The target was a RecA-dependent nuclease of the recombination enhancement type from an unclassified Nitrosomonas, possibly just one domain of the protein: MTKAERDHMNSVSSTGCILCREFDGMRTPGQVHHVADGSNPRNSYMTVCLCEAHHTGEIGLHGIGPKKFCRLFKLPNEFYLLGLQNKFLAMDRSFL

The starting binder was a nanobody (VHH): QVQLVESGGGLVQAGGSLRLSCAASGSNFSLYLFGWYRQAPGKQRDFLAVITTDGGTDYADSVKGRFTISRDNAKNTAYLQMNSLKVEDTAVYYCAATRQSNLVWSYWGQGTQVTVSS

Computed backbone of the complex, before any changes:
């Protein structure tokens, strides 16, 4: 993994859970999730931060699967999460 | 800040139906997500259903197709419609509420007993 990829993944992790931020206005620690089903190795730039509940929990992305997850939270599709992640990365940089 | 009171429980024969209500007092009902859980004697509390602020829903596999969660923001009430009831559905039923989409439940009701007889 390159320095640039590592720096990006750290930045993703530092935003906190993008769904807690978008829906609840809350900063919640999260885990880095790879959105695209990538080849080996996975694409470090196709990543979002999700808290345990939204990521692996019972109603999370991996708990109920991407289709049900997006239907539950009224998201157009899983790739929409990348847009939210980029929004919060940009917002976090602008506050410095 | 929110108090939840379940009602509508009781005794029903297998194959029958009940509708549970979860009346919420307090402000900003429309900002809350609601969930239904149940707990039978000697068992852990089981997730049944969730409804989001925008009306999205999900269900445990054991009740999918038989139970329906809904909400009426004008009446500050969430509902659980239970159809095709089985003896295995006998439990205390709880509603829960939170403003957090990660489903860290902030408020719980005291529960209502549902007993399904054969």
């Amino acid at each position: 993994m390159t320095k640039a990829e590592r720096d990006h993944m750290n930045s993703v992790s530092s935003t906190g859970c993008i769904l807690c931020r978008e829906f609840d206005g809350m900063r919640t620690p999260g885990q880095v999730h790879h959105v695209a089903d990538g080849s080996n190795p996975r694409n470090s730039y196709m990543t979002v931060c999700l808290c345990e509940a939204h990521h692996t929990g019972e109603i999370g992305l991996h708990g109920i699967g991407p289709k049900k997850f997006c239907r539950l939270f009224k998201l157009p599709n899983e790739f929409y999460l990348l847009g939210l992640q980029n929004k919060f990365l940009a917002m976090d940089r602008s506050f410095l | 800040q929110v108090q939840l009171v379940e009602s509508g429980g009781g005794l029903v024969q297998a194959g029958g139906s009940l509708r549970l209500s979860c009346a919420a007092s307090g402000s900003n009902f429309s900002l809350y997500l609601f969930g239904w859980y149940r707990q039978a004697p000697g068992k852990q509390r089981d997730f049944l259903a969730v409804i989001t602020t925008d009306g999205g829903t999900d269900y445990a596999d054991s009740v999918k197709g038989r139970f329906t969660i809904s909400r009426d923001n004008a009446k500050n009430t969430a509902y659980l419609q239970m159809n095709s009831l089985k003896v295995e559905d006998t439990a205390v039923y709880y509603c829960a509420a939170t403003r957090q989409s990660n489903l860290v439940w902030s408020y719980w009701g005291q529960g209502t007993q549902v007993t399904v007889s054969s």

The site on the target combined helical residues (L19, C20, F23, D24, A53, H54, I64, K68, R71, L72 and F73) with loop residues (M26, T28, C51, E58, I59 and K74), mixing nonpolar and charged side chains. Residues are numbered sequentially along each chain, not by an antibody numbering scheme.

Every structure and effect described here came from a computed model of the interface, and none was measured. Each mutant was made from the best design so far, called the parent, and compared with it.

## Mutant 1: D58A

Binder D58, in CDR2, was shortened to alanine. The aspartate had no assignable partners, because the starting nanobody could not be placed reliably on the target. Computed binding went up, and the mutant became the parent. A58 rested against target L72, which suggested that a methyl group suited this nonpolar neighbor better than a larger, charged side chain.

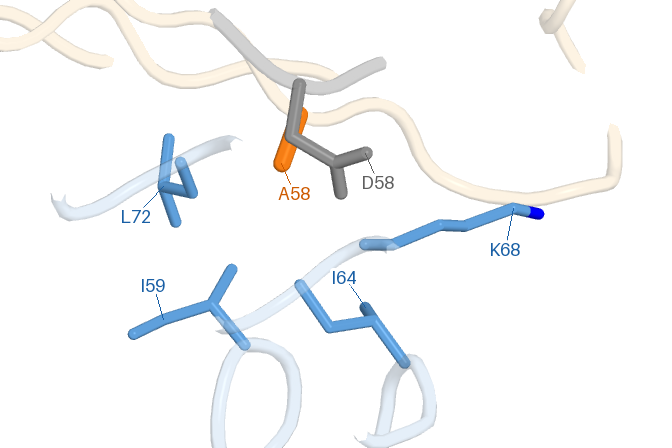
D58A near target I59, I64, K68 and L72, with the old side chain gray, the new one orange and target residues blue. In every panel, a dashed line is a polar contact in that particular model; the text follows the consensus of the predictions, so the two can differ.

## Mutant 2: D54L

Leucine replaced D54, a CDR2 residue lying against target K74. Computed binding was essentially unchanged, so D54 was retained. The leucine also lay against K74, and binder T52 gained contact with target F73. A negative charge beside this lysine was apparently dispensable.

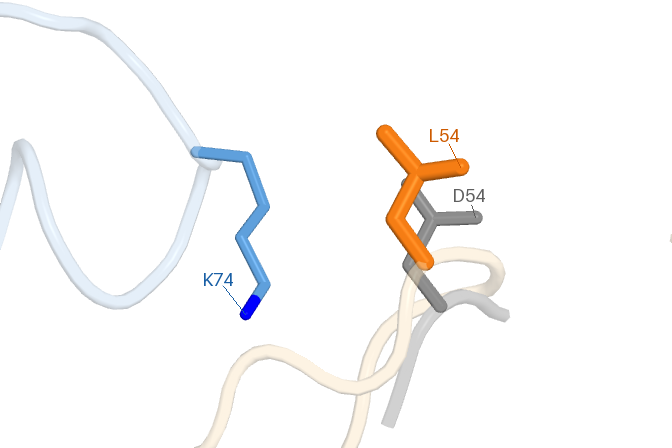
D54L beside target K74.

## Mutant 3: N102R

In CDR3, N102 touched target C20 and was changed to arginine. The mutant was expected to be a much stronger binder, and the substitution was carried forward. R102 kept C20 and also reached target C51 and A53. None of these partners is normally charged, so the gain probably owed more to the reach and packing surface of arginine than to charge pairing.

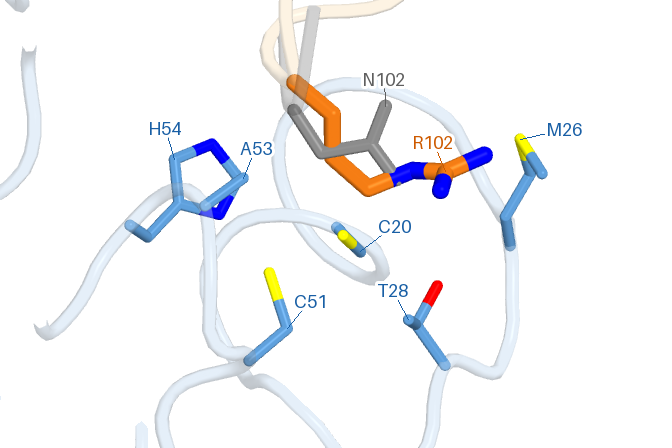
N102R among target C20, M26, T28, C51, A53 and H54.

## Mutant 4: S101N

Asparagine replaced the neighboring S101, which packed against target F23 and hydrogen-bonded to target D24 and H54 through both side-chain and backbone interactions. Computed binding fell sharply, and serine stayed. The mutant had no dependable binding orientation, perhaps because an amide could not fit where the small hydroxyl had.

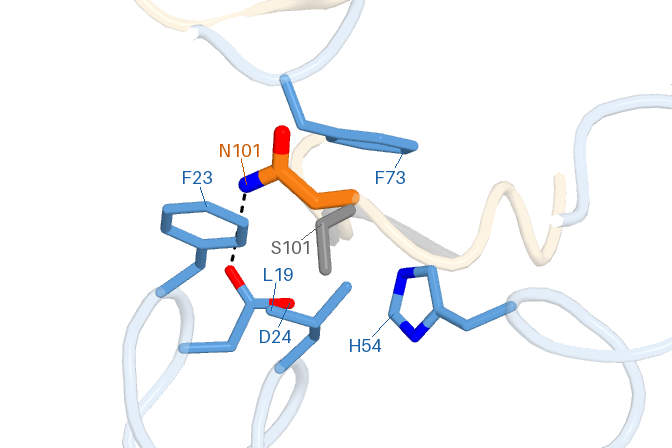
S101N with target L19, F23, D24, H54 and F73.

## Mutant 5: T57Q

T57 of CDR2, which only grazed target R71 and L72, became glutamine. The mutant performed about like the parent in silico and was not adopted. Q57 merely brushed L72, consistent with a peripheral position.

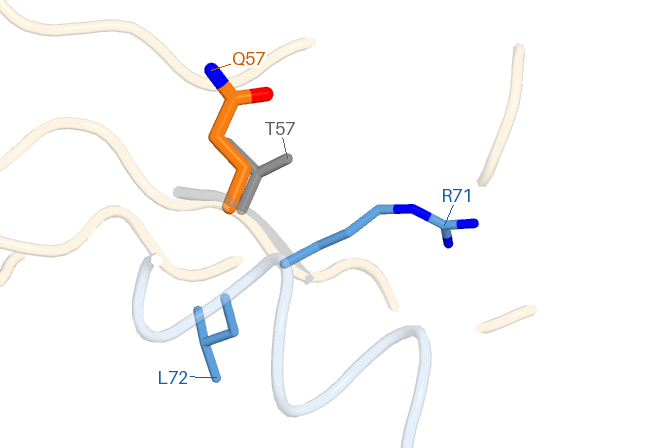
T57Q near target R71 and L72.

## Mutant 6: V50E

Glutamate was introduced at V50, a CDR2 residue packed against target L72. The substitution was computed to be highly unfavorable and was discarded. No reliable complex emerged. Pressing a carboxylate against leucine would likely cost it its surrounding water without supplying a polar partner.

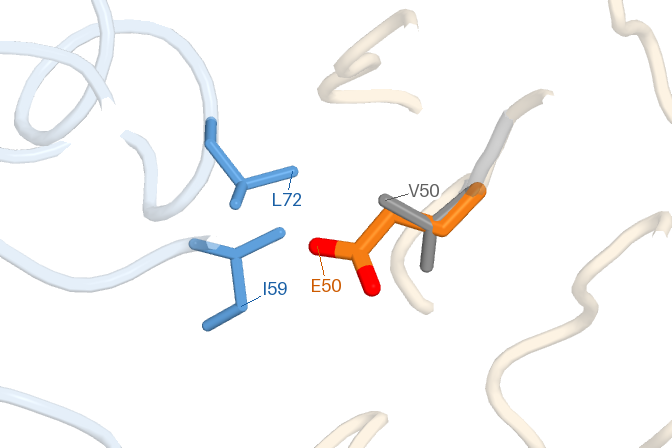
V50E laid onto the parent's pose, with target I59 and L72.

## Mutant 7: R102I

Binder R102, spanning target C20, C51 and A53, was exchanged for isoleucine. This mutant greatly underperformed in silico, so arginine remained. I102 made only glancing contact with A53, and binder S101 lost its hydrogen bonds to target H54. New contacts from binder Y37 to target E58 and from binder D54 to target K74 did not compensate. The short, branched side chain seemed both to lack reach and to disturb its neighbor.

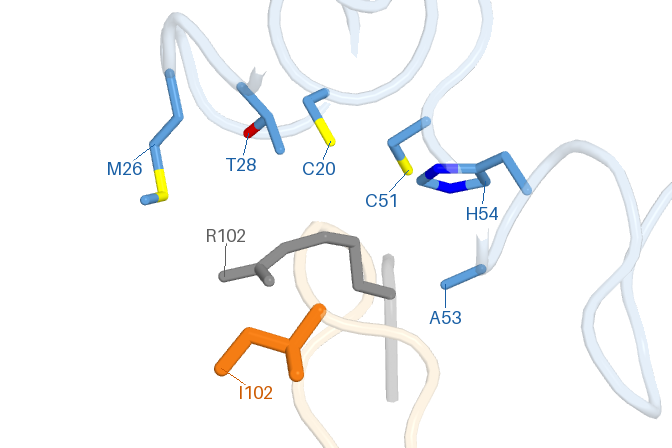
R102I among target C20, M26, T28, C51, A53 and H54.

## Mutant 8: L33A

L33 in CDR1 had no persistent contact with the target and was trimmed to alanine. The change was computed to be favorable and joined the parent. A33 had no steady partner either, but in CDR3, R102 gained contact with target H54 and L103 with target F73. The effect was presumably indirect, with the smaller residue leaving CDR3 room to settle.

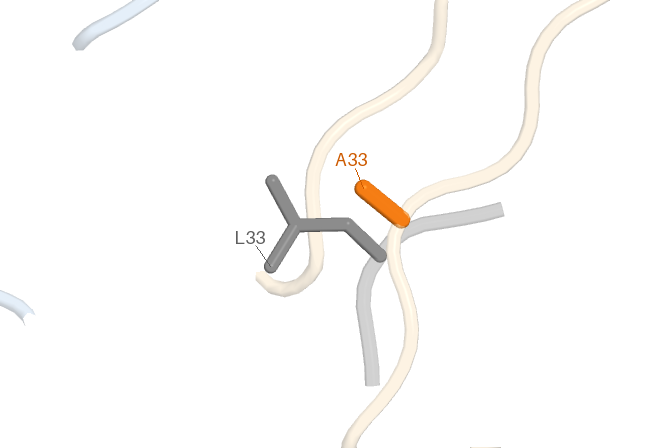
L33A, with no target residue close enough to be drawn.

## Mutant 9: G56P+T57L

Proline and leucine replaced G56 and T57 in CDR2. The glycine had skimmed target R71, L72 and K74, and the threonine L72. Computed binding dropped steeply, and neither substitution was kept. The nanobody could no longer be positioned with confidence. Proline may have distorted the loop by restricting its backbone, although the two effects could not be separated.

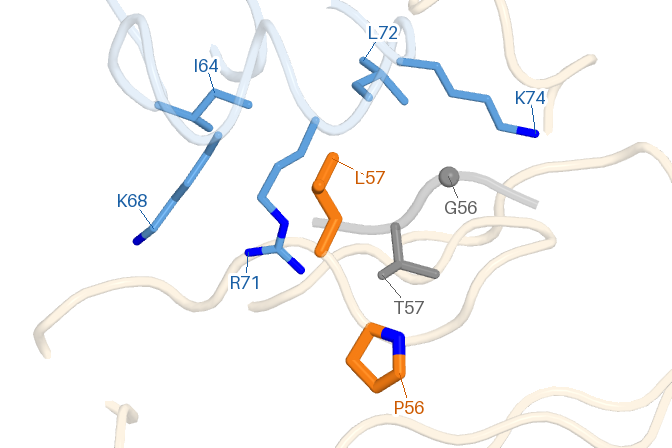
G56P+T57L with target I64, K68, R71, L72 and K74.

## Mutant 10: G56L

Binder G56, in light contact with target R71, L72 and K74, was next changed on its own to leucine. The result was expected to be a far weaker binder, and the parent stood. L56 packed against those same residues, while binder Y37 gained a hydrogen bond to target E58 and binder W105 met target I59. However, the backbone hydrogen bond between binder D54 and target K74 disappeared. The added packing may have come at the price of a loop shape that depended on glycine.

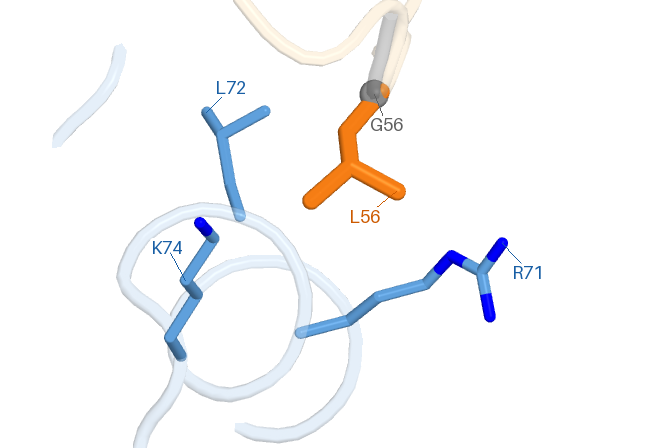
G56L with target R71, L72 and K74, the parent laid onto the mutant's pose.

## Mutant 11: A58L

Binder A58, resting on target L72, was enlarged to leucine. The mutant underperformed badly in silico and was set aside. It yielded no trustworthy pose. Since both aspartate and leucine fared worse than alanine, this position appeared to need small size, with hydrophobicity alone being insufficient.

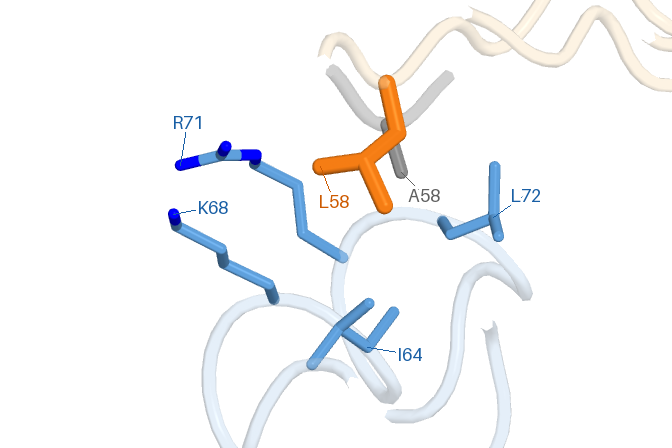
A58L near target I64, K68, R71 and L72.

## Mutant 12: S101T

Threonine added a methyl group to binder S101, the residue that touched target F23 and hydrogen-bonded to D24 and H54. The substitution was computed to be strongly unfavorable, and serine was again retained. T101 preserved these interactions and even added packing against D24, so the contacts did not explain the loss. Crowding by the branched side chain was one possibility.

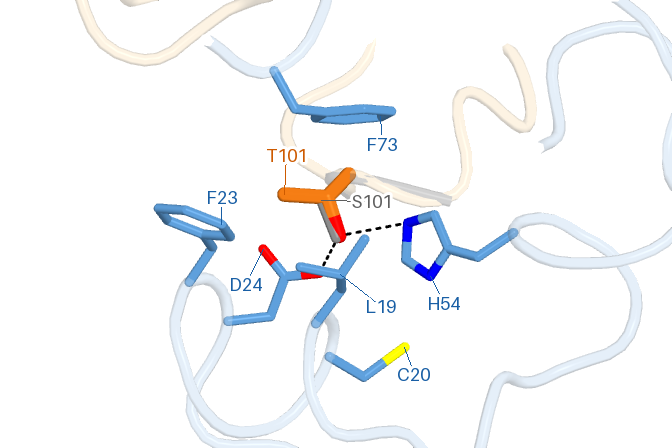
S101T with target L19, C20, F23, D24, H54 and F73.

## Mutant 13: G56T

Threonine was placed at binder G56, on the fringe of target R71, L72 and K74. Computed binding went down by a wide margin, leaving the parent unchanged. T56 packed against R71 and hydrogen-bonded to K74, but binder D54 and S101 lost backbone hydrogen bonds to target K74 and D24, respectively, and binder T52 left L72. In the framework, F47 gained contacts with target E58 and I64, while D46 approached the like charge of E58. Such scattered changes suggested that a side chain at position 56 shifted the whole nanobody.

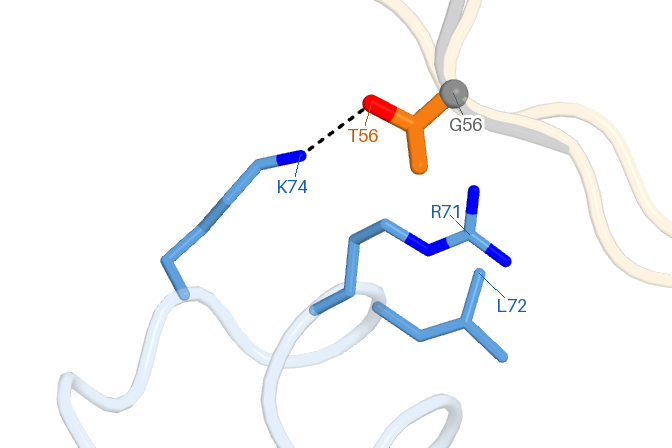
G56T with target R71, L72 and K74, the parent laid onto the mutant's pose.

## Mutant 14: Y59T+Q100R

Y59 in CDR2 became threonine, and Q100 in CDR3 became arginine. The old residues had made marginal contact with target K68 and D24, respectively. The double mutant outperformed the parent in silico and replaced it. T59 formed a backbone hydrogen bond to K68, and R100 lay against target D24 and M26, although binder R102 lost contact with target H54. Arginine plausibly suited the acidic surroundings of D24, but either substitution, or both, could have produced the gain.

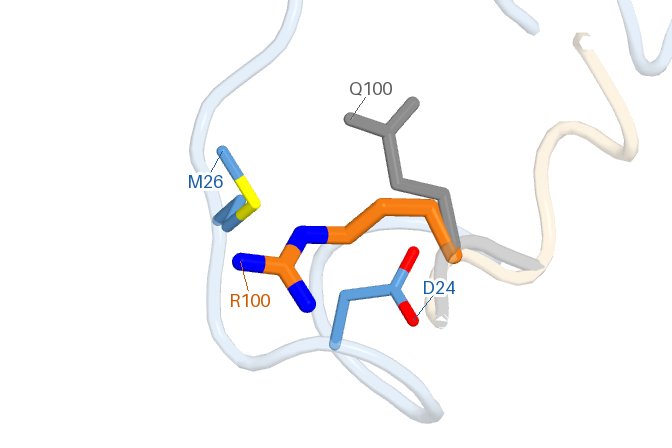
Q100R beside target D24 and M26.

## Mutant 15: D54N+T59W

Asparagine and tryptophan replaced binder D54 and T59. D54 had packed against target K74 and made a backbone hydrogen bond to it, and T59 had made one to target K68. Computed binding went down, and the pair was dropped. Those bonds survived and W59 reached target R71, but N54 no longer packed against K74. In CDR3, L103 gained target H54, whereas R100 lost M26, R102 lost C20 and S101 lost a hydrogen bond to H54. Together, the CDR2 substitutions seemed to loosen CDR3.

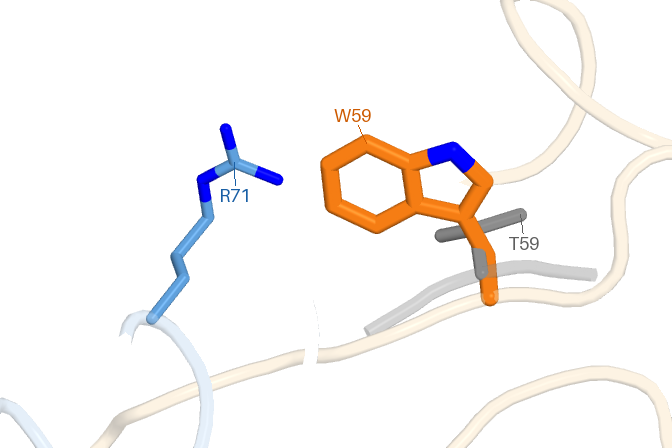
T59W beside target R71.

## Mutant 16: L103Y

Tyrosine replaced L103 of CDR3, which nestled against target I59 and F73. The mutant was expected to be a much weaker binder and was not kept. No well-defined complex was predicted, probably because this nonpolar spot could not accommodate a rigid ring tipped with a hydroxyl.

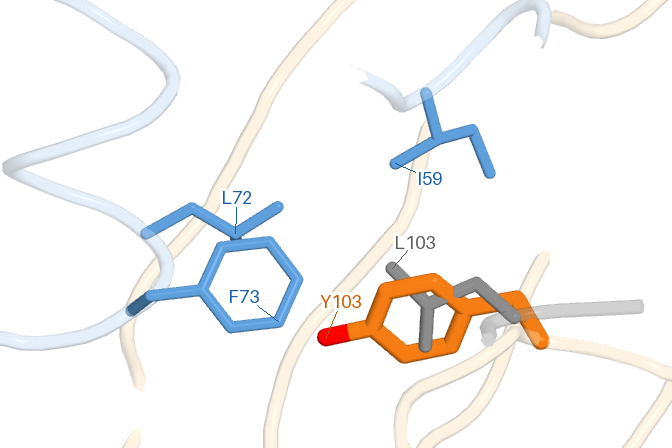
L103Y with target I59, L72 and F73.

## The final design

The best design was mutant 14, which carried L33A+D58A+Y59T+Q100R+N102R. Its interface was predicted with confidence, and its computed binding was far above that of the starting nanobody.

Its sequence was: QVQLVESGGGLVQAGGSLRLSCAASGSNFSLYAFGWYRQAPGKQRDFLAVITTDGGTATADSVKGRFTISRDNAKNTAYLQMNSLKVEDTAVYYCAATRRSRLVWSYWGQGTQVTVSS

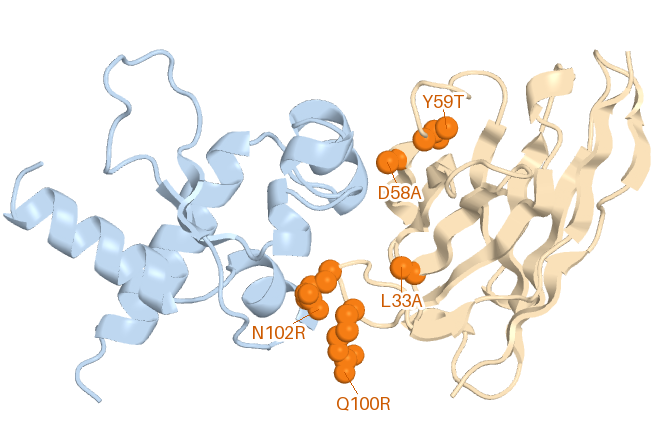
The final complex, with the target pale blue, the binder pale orange and side chains that differ from the start as orange spheres.

The predictions favored a binder that engaged this target mainly through CDR3 and CDR2. In CDR3, they called for a small serine at 101 to hydrogen-bond with target D24 and H54, a long arginine at 102 to span C20, C51 and A53, and an aliphatic leucine at 103 against I59 and F73. In CDR2, they favored compact, uncharged side chains around target L72, supplied by V50, T52 and A58, together with glycine at 56. Binder T59 and R100 helped as a pair, and alanine at 33 helped without steadily touching the target. Other modelled contacts were never tested by substitution: binder F47 against target E58 and I59, binder W105 against I59, and a salt bridge from binder D61 to target K68.

The changes to avoid were a negative charge facing target L72, extra bulk at binder positions 58, 101 or 103, a short branched residue at 102, and replacement of G56. Positions 54 and 57 each tolerated a single substitution without benefit. At 56 and 101, larger residues added local contacts and still lowered computed binding, so the predictions favored keeping these positions small.